Redesigning a nanobody against the Doc toxin

The starting design is a 123-residue nanobody that sits against a mostly helical face of Doc, the death on curing toxin, from Leptolyngbyaceae.

Target sequence: MFEVIWLPVALDDLDRQFDFLNEKNADAADRAVRAILNASASLSNAPERGLLIPNTDQRKLRVFFGKYGYMLYYRIENQQVFILRVHHGREQRL

Starting nanobody: QVQLQESGGGLVQAGSSLRLACAATGSVTGIGRAGWYRQAPGKQRGMVAIINRDGSTGYADSVKGRFTISRDNAKNTVYLQMNSLKPEDTATYYCHAFLQILVNGVVLHEPYWGQGTQVTVSS

Structure prediction before any mutation:
């Protein structure tokens, strides 16, 4: 099993996703954060299932939620998964 | 079992002060972003105050200058100091926090809501 480690910048990303939804619907914000955290936890098993980003050591995994969902960016090193960023599905960043 | 427990609510007269506390209990190793929210009967739950991971704060316009949120990281507790209370502040107050919890030697980051504490401000 792989240890899943959230980098500080990824935790900041998670906070931003919560804040955005919580302005509109606190229940939706709770569910979105839960979906993101559950998806990250799932990477402890079979972490290579995310799409490898070409010419990098990074992978991305879609989190299904609402219309657009979220994208987790991570890398695998040894027996560890480092969560690097969390983007909303309409946010197109590398 | 990890929980958030609110305390400090009650019935007070307008102009009084109250201090709410939200204590994290269980295998908690840290408290991150947290906030206080309130819901009056027939209303949607609304943000009252937030405190970010870096300690910066935000407030609803209706409470600015009267309410202060703070966090004691050593006690894993979030506070809401409520001064100059008005009847309009009457509501159930809920805390929400992202807690760092230790499970089988692994630190997890999990959101929690408290059960709520009633604040009633009369006349």
């Amino acid at each position: 099993m792989f240890e899943v480690i959230w980098l500080p910048v990824a935790l900041d990303d998670l906070d931003r996703q919560f804040d955005f939804l919580n302005e509109k619907n606190a229940d939706a914000a709770d569910r979105a954060v839960r979906a993101i955290l559950n998806a990250s936890a799932s990477l402890s098993n079979a972490p290579e299932r995310g799409l490898l980003i070409p010419n990098t050591d990074q992978r991305k995994l879609r989190v299904f939620f609402g219309k657009y969902g979220y994208m987790l960016y991570y890398r695998i090193e040894n027996q560890q998964v480092f969560i690097l960023r969390v983007h909303h599905g309409r946010e197109q960043r590398l | 079992q990890v929980q958030l427990q609110e305390s400090g609510g009650g019935l007070v007269q307008a102009g009084s002060s109250l201090r709410l506390a939200c204590a994290a209990t269980g295998s908690v190793t840290g408290i991150g972003r947290a906030g206080w929210y309130r819901q009056a009967p027939g209303k949607q739950r609304g943000m009252v105050a937030i405190i970010n991971r870096d300690g910066s704060t935000g407030y609803a316009d209706s409470v600015k200058g009267r309410f202060t949120i703070s966090r004691d990281n050593a006690k894993n507790t979030v506070y809401l100091q409520m001064n100059s209370l008005k009847p309009e502040d009457t509501a159930t107050y809920y805390c929400h926090a992202f807690l760092q919890i230790l499970v089988n030697g692994v630190v997890l980051h999990e959101p929690y809501w408290g059960q709520g504490t009633q604040v009633t401000v009369s006349s």

Residues are numbered sequentially along each chain, not by an antibody scheme. The nanobody's CDR3 loop covers a hydrophobic patch, with H96, F98, H109 and P111 lying against the target's L11, L14, F18, V33 and L37. Around this patch, R33 in CDR1, R53 in CDR2 and E110 in CDR3 form salt bridges with the target's D19, D15 and R34, respectively. Framework residue W113 hydrogen bonds to the target's D30.

All the structures and shifts in binding described here are computed predictions, not laboratory observations. Each trial alters the current lead, meaning the best design so far, and is judged against it.

1. What does F98I do to a CDR3 position whose ring rests on the target's L14, F18 and V33? Predicted affinity increases greatly, and this variant becomes the current lead. Isoleucine keeps only V33, and the binder's E110 loses its salt bridge. However, the binder's R33 now reaches target F18, and framework Y37 meets target N22 and A26. The smaller side chain may let the surrounding surface settle closer.

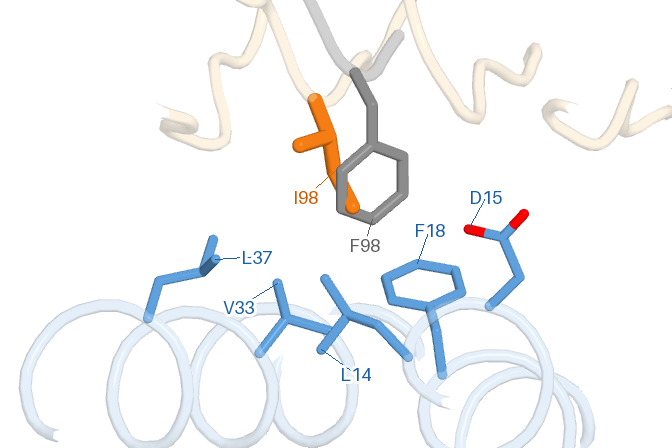
F98I is shown with the old side chain in gray, the new one in orange, and target residues L14, D15, F18, V33 and L37 in blue. In every panel, a dashed line is a polar contact in that particular model; the text goes by what most predictions agree on, which may be fewer bonds.

2. In the current lead, H96 of CDR3 lies against target F18 and hydrogen bonds to D30, so how does H96Y fare? It is predicted to be very harmful. The nanobody shifts, leaving tyrosine only grazing target R34 and L37. The binder's M47, I50 and N52 find new contacts, but its Y37 leaves target N22 and A26. The longer ring probably does not fit where histidine sits.

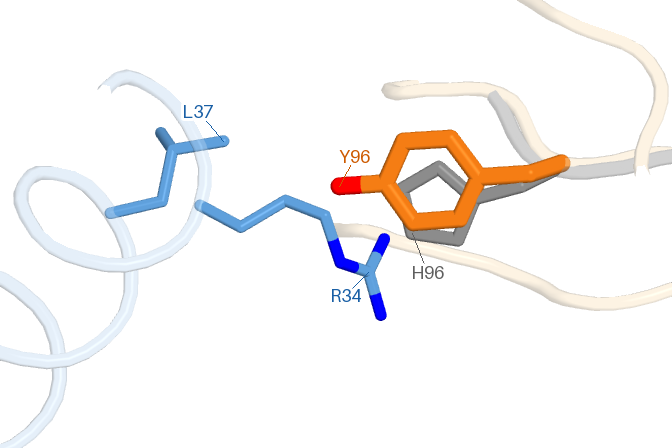
H96Y is shown near target R34 and L37, with the old binder overlaid on the new pose.

3. What about R33Y, which puts an aromatic ring where the CDR1 arginine touches target D15 and F18? The variant is far inferior by the score. It cannot be placed reliably on the target, so there are no contacts to explain the result.

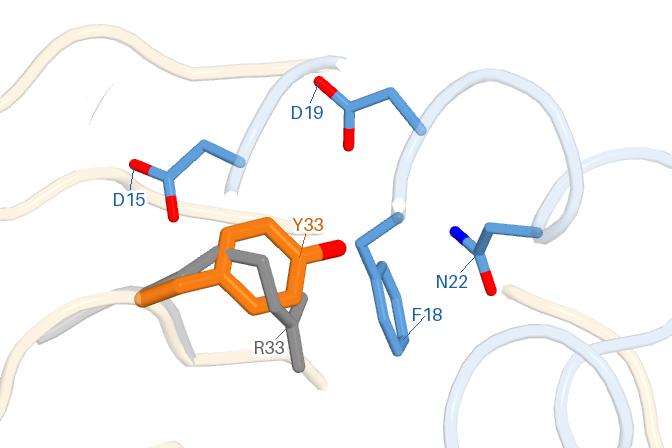
R33Y is overlaid on the earlier design's pose, beside target D15, F18, D19 and N22.

4. What follows from R53N+H109Y? In the current lead, R53 touches target P8 and L11, hydrogen bonds to the backbone of P8, pairs with D12 and bonds through its own backbone to D15. The binder's H109 rests on target W6 and L11. Together the changes are predicted to be harmless, with no clear gain, and the current lead stays. N53 keeps the L11 contact and the bond to D15, while Y109 adds target L37 to histidine's partners. This trial alone cannot tell two neutral changes from two that offset each other.

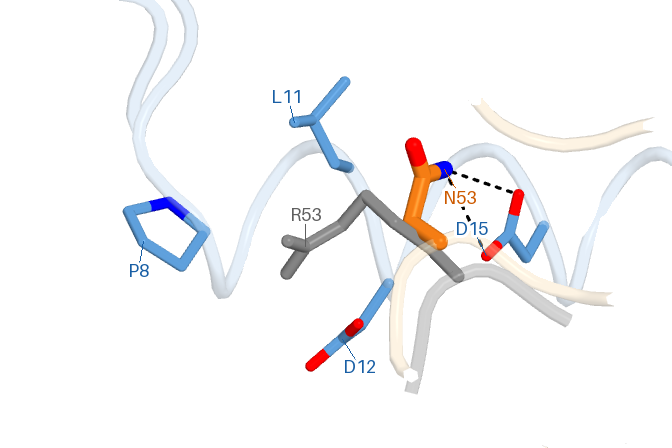
R53N is shown with target P8, L11, D12 and D15.

5. How does H96I work out, putting a branched hydrocarbon in place of the histidine that meets target F18 and D30? Predicted affinity is much lower, and no dependable pose emerges. Taken with H96Y, this suggests that the site suits a compact ring able to pack and hydrogen bond at once.

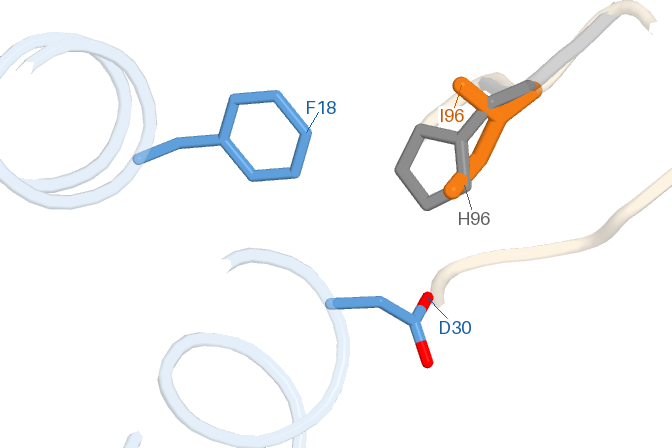
H96I is overlaid on the earlier design's pose, next to target F18 and D30.

6. The binder's H109 faces two hydrophobic target residues, W6 and L11, so what does H109I bring? It is predicted to destabilize the complex. Isoleucine keeps W6 and reaches L37 but gives up L11, and the binder's I98 parts from target V33. A branched side chain may span this surface less well than histidine's flat ring.

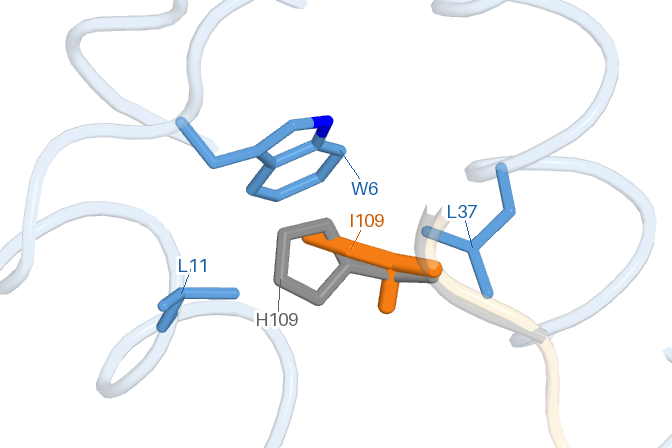
H109I is shown among target W6, L11 and L37.

7. What happens when H109Y alone replaces that histidine against target W6 and L11? Predicted affinity decreases sharply. Tyrosine touches both residues and adds L37, but in the framework Y37 loses target A26 and R45 loses a salt bridge to target D27. Those distant losses may outweigh the local gain. The comparison with trial 4 also implies that R53N compensates when tyrosine is present, though the contacts do not show how.

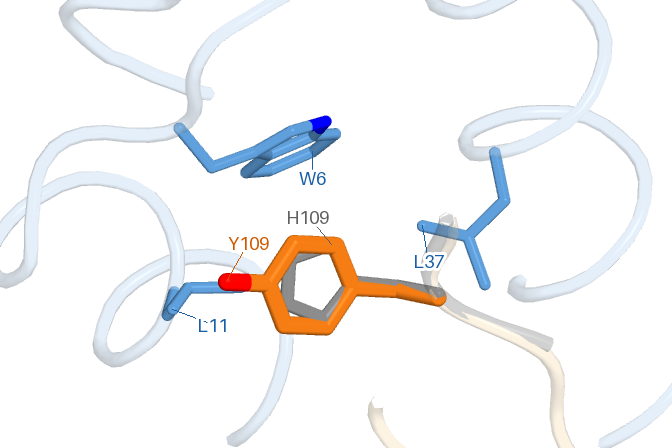
H109Y is shown among target W6, L11 and L37.

8. Where does R53W+Y112D lead, given that R53 engages target P8, L11, D12 and D15, while Y112 of CDR3 only brushes target R34? The pair is predicted to be strongly harmful. W53 touches L11 and hydrogen bonds to D15 but lacks the links to P8 and D12, and the binder's H109 loses target L11. D112 remains at the fringe of R34. The bulky tryptophan may disturb packing around L11, but neither change can be blamed alone.

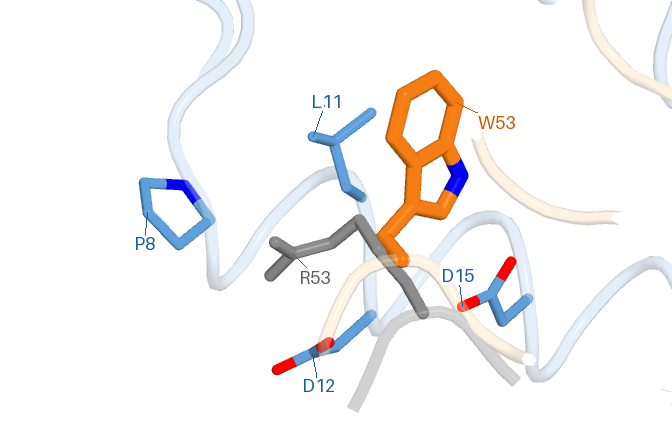
R53W is shown with target P8, L11, D12 and D15.

9. What is the effect of R53P, at a position that holds target P8, L11 and D12 and offers its backbone to D15? Predicted affinity is far lower, and the nanobody's placement becomes uncertain. Proline has neither arginine's reach nor a backbone NH, and it may also distort CDR2.

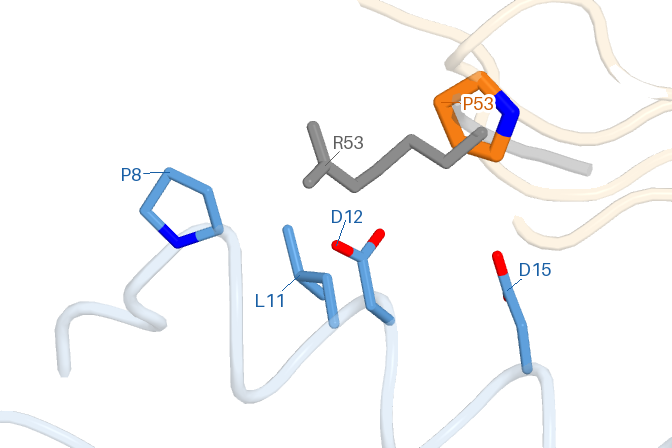
R53P is overlaid on the earlier design's pose, near target P8, L11, D12 and D15.

10. How does H109W compare with the histidine resting on target W6 and L11? It is predicted to stabilize the complex and joins F98I in the current lead. Tryptophan spans W6, L11 and L37, while the binder's R33 loses its contact with target F18. Tyrosine reaches the same three residues with the opposite outcome, so touching them cannot be the whole explanation. Tryptophan's shape may let it cover the patch without pulling the framework away.

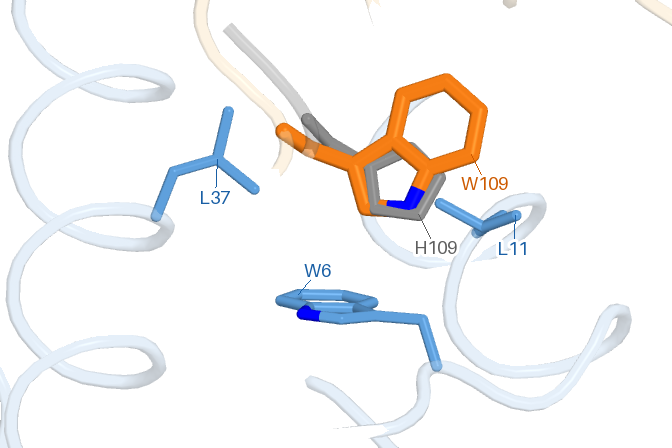
H109W is shown among target W6, L11 and L37.

11. P111 in CDR3 lies against target V33 and R34 and makes a backbone hydrogen bond to R34, so what comes of P111R? The result is far inferior by the score. Arginine keeps V33 and forms a salt bridge with target D30, but it loses the backbone bond and brings its positive charge close to R34. Elsewhere the binder's R33, R45 and W113 gain polar contacts, while its Y37 leaves target N22 and A26. Charge repulsion and the loss of proline's rigidity plausibly cost more than the new bonds return.

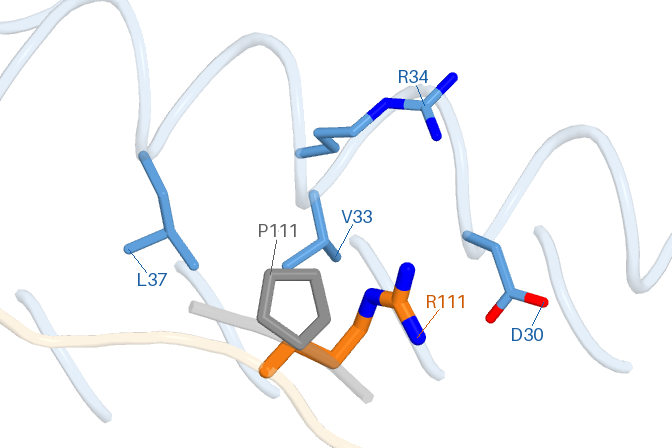
P111R is shown with target D30, V33, R34 and L37.

12. What if R53M puts an uncharged, flexible chain where arginine now touches target L11, pairs with D12 and bonds to the backbone of P8? A large decrease in predicted affinity follows. Methionine scarcely reaches L11 and makes neither polar link. The binder's P111 gains target L37, but its Y37 and R45 lose contacts with target N22, A26 and D27. Since asparagine is tolerated in trial 4, at least alongside H109Y, polarity may matter more here than length.

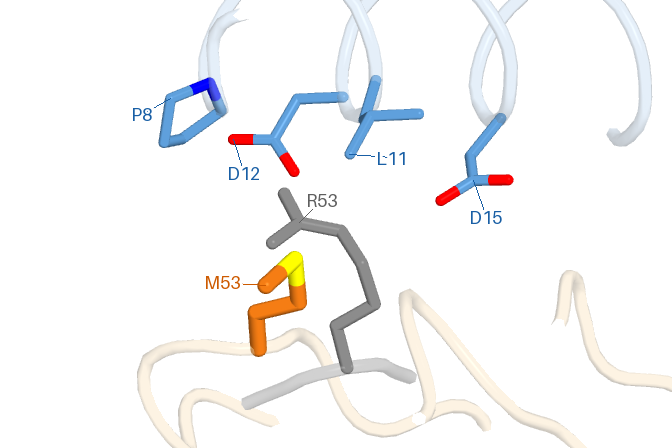
R53M is shown with target P8, L11, D12 and D15.

13. How does the complex respond to R33P+R53G? In the current lead, R33 touches target D15 and forms a salt bridge with D19, while R53 holds target P8, L11 and D12. The combination is predicted to destabilize the complex severely, and it yields no trustworthy pose. Removing two positive charges beside an acidic surface could be responsible, as could altering the backbone freedom of two loops.

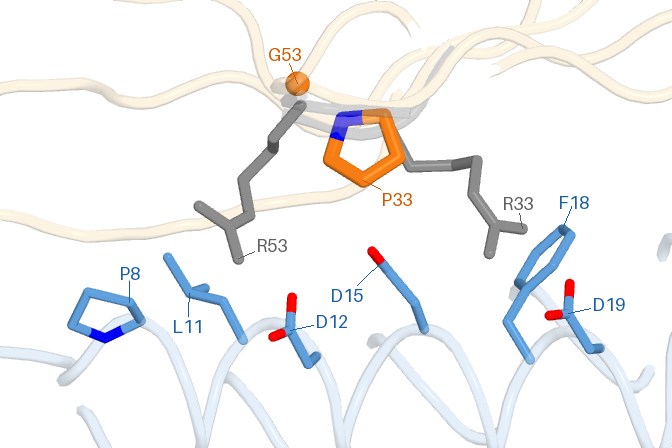
R33P+R53G is overlaid on the earlier design's pose, with target P8, L11, D12, D15, F18 and D19.

14. What does R33I+P111N do, replacing both the arginine at target D15 and D19 and the proline at target V33 and R34? It is predicted to be very harmful. The nanobody adopts a different pose, with I33 on target L14 and F18 and N111 hardly meeting L37. Both trials that replace P111 fare badly, which hints that proline shapes CDR3, although R33I may contribute here.

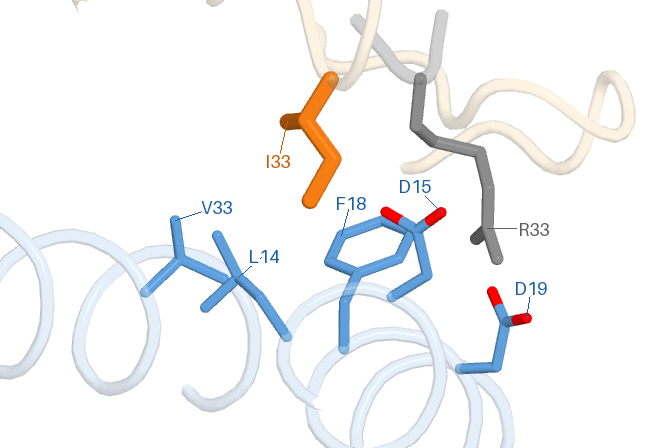
R33I is shown with target L14, D15, F18, D19 and V33.

15. And R33S, which sets a small polar residue where arginine meets target D15 and D19? Predicted affinity is lower. Serine makes only glancing contact with D15, and the binder's N52 picks up a hydrogen bond to D19. That bond apparently does not make up for the lost packing and salt bridge.

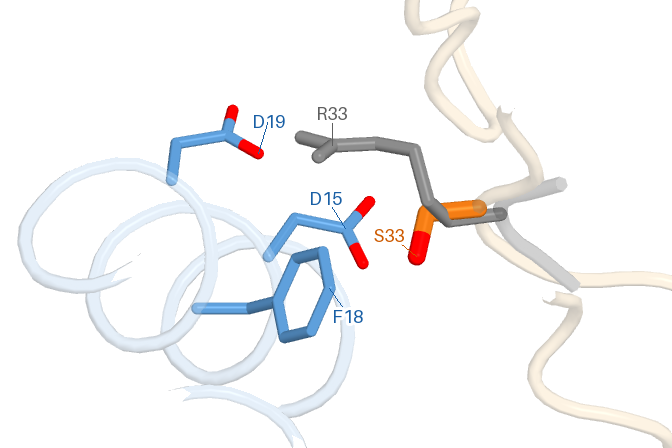
R33S is shown with target D15, F18 and D19.

16. What results from R33L+N52Y, which replaces the same arginine at target D15 and D19 along with a CDR2 asparagine that just skims D15? The pair is predicted to be helpful, and both changes enter the current lead. L33 rests on target D15 and F18, while Y52 lies against D15 and D19 and hydrogen bonds to D19. The binder's Q44 also gains a hydrogen bond to target N25, and its H96 packs against target D30. Leucine and tyrosine may divide arginine's nonpolar and polar roles between them, but neither is tested alone.

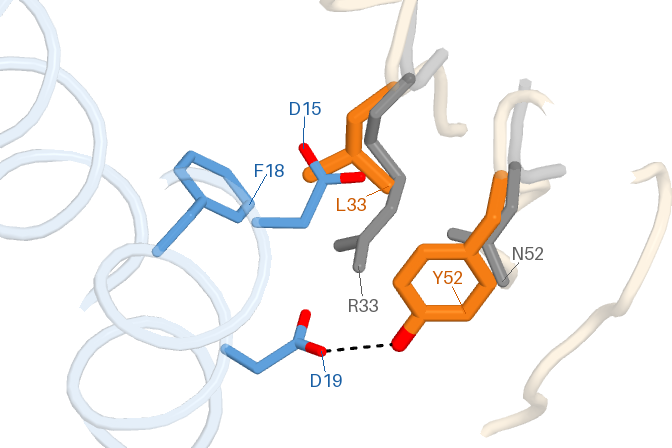
R33L+N52Y is shown with target D15, F18 and D19.

The best design overall carries R33L+N52Y+F98I+H109W. Its predicted affinity is far higher than that of the starting nanobody, and its interface is modelled with confidence.

Final nanobody: QVQLQESGGGLVQAGSSLRLACAATGSVTGIGLAGWYRQAPGKQRGMVAIIYRDGSTGYADSVKGRFTISRDNAKNTVYLQMNSLKPEDTATYYCHAILQILVNGVVLWEPYWGQGTQVTVSS

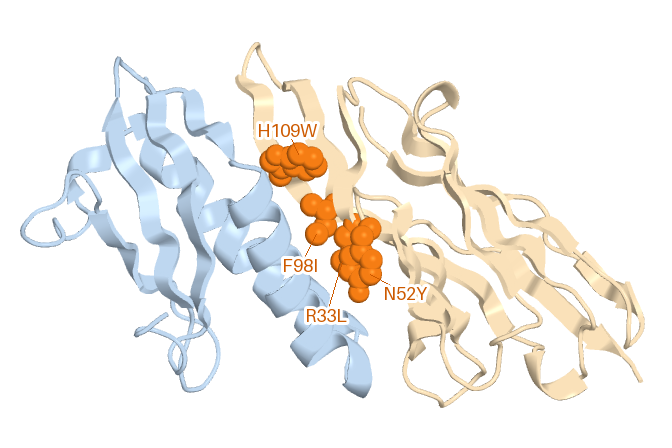
The whole final complex is shown with the target in pale blue, the binder in pale orange and the side chains that differ from the start as orange spheres.

Against this target, the predictions favor carefully sized side chains over the hydrophobic patch. In CDR3, that means isoleucine at 98 on target V33, tryptophan at 109 across target W6, L11 and L37, and proline at 111 beside target V33 and R34. Histidine at 96 serves both target F18 and D30.

Along the target's acidic stretch, they favor a polar residue at binder position 53, where arginine reaches target D12 and the backbone of P8. They also favor leucine at 33 paired with tyrosine at 52, which together cover target D15, F18 and D19. The framework carries part of the interface too, with Y37 on target F18, N22 and A26, Q44 on N25, R45 on D27, M47 on N22, and W113 on A26 and D30.

The predictions argue against tyrosine or isoleucine at binder positions 96 and 109 as single changes, methionine or proline at 53, tyrosine or serine at 33, and arginine at 111 beside the target's R34. They also disfavor variants that gain a local contact while loosening the hold of framework residues Y37 and R45.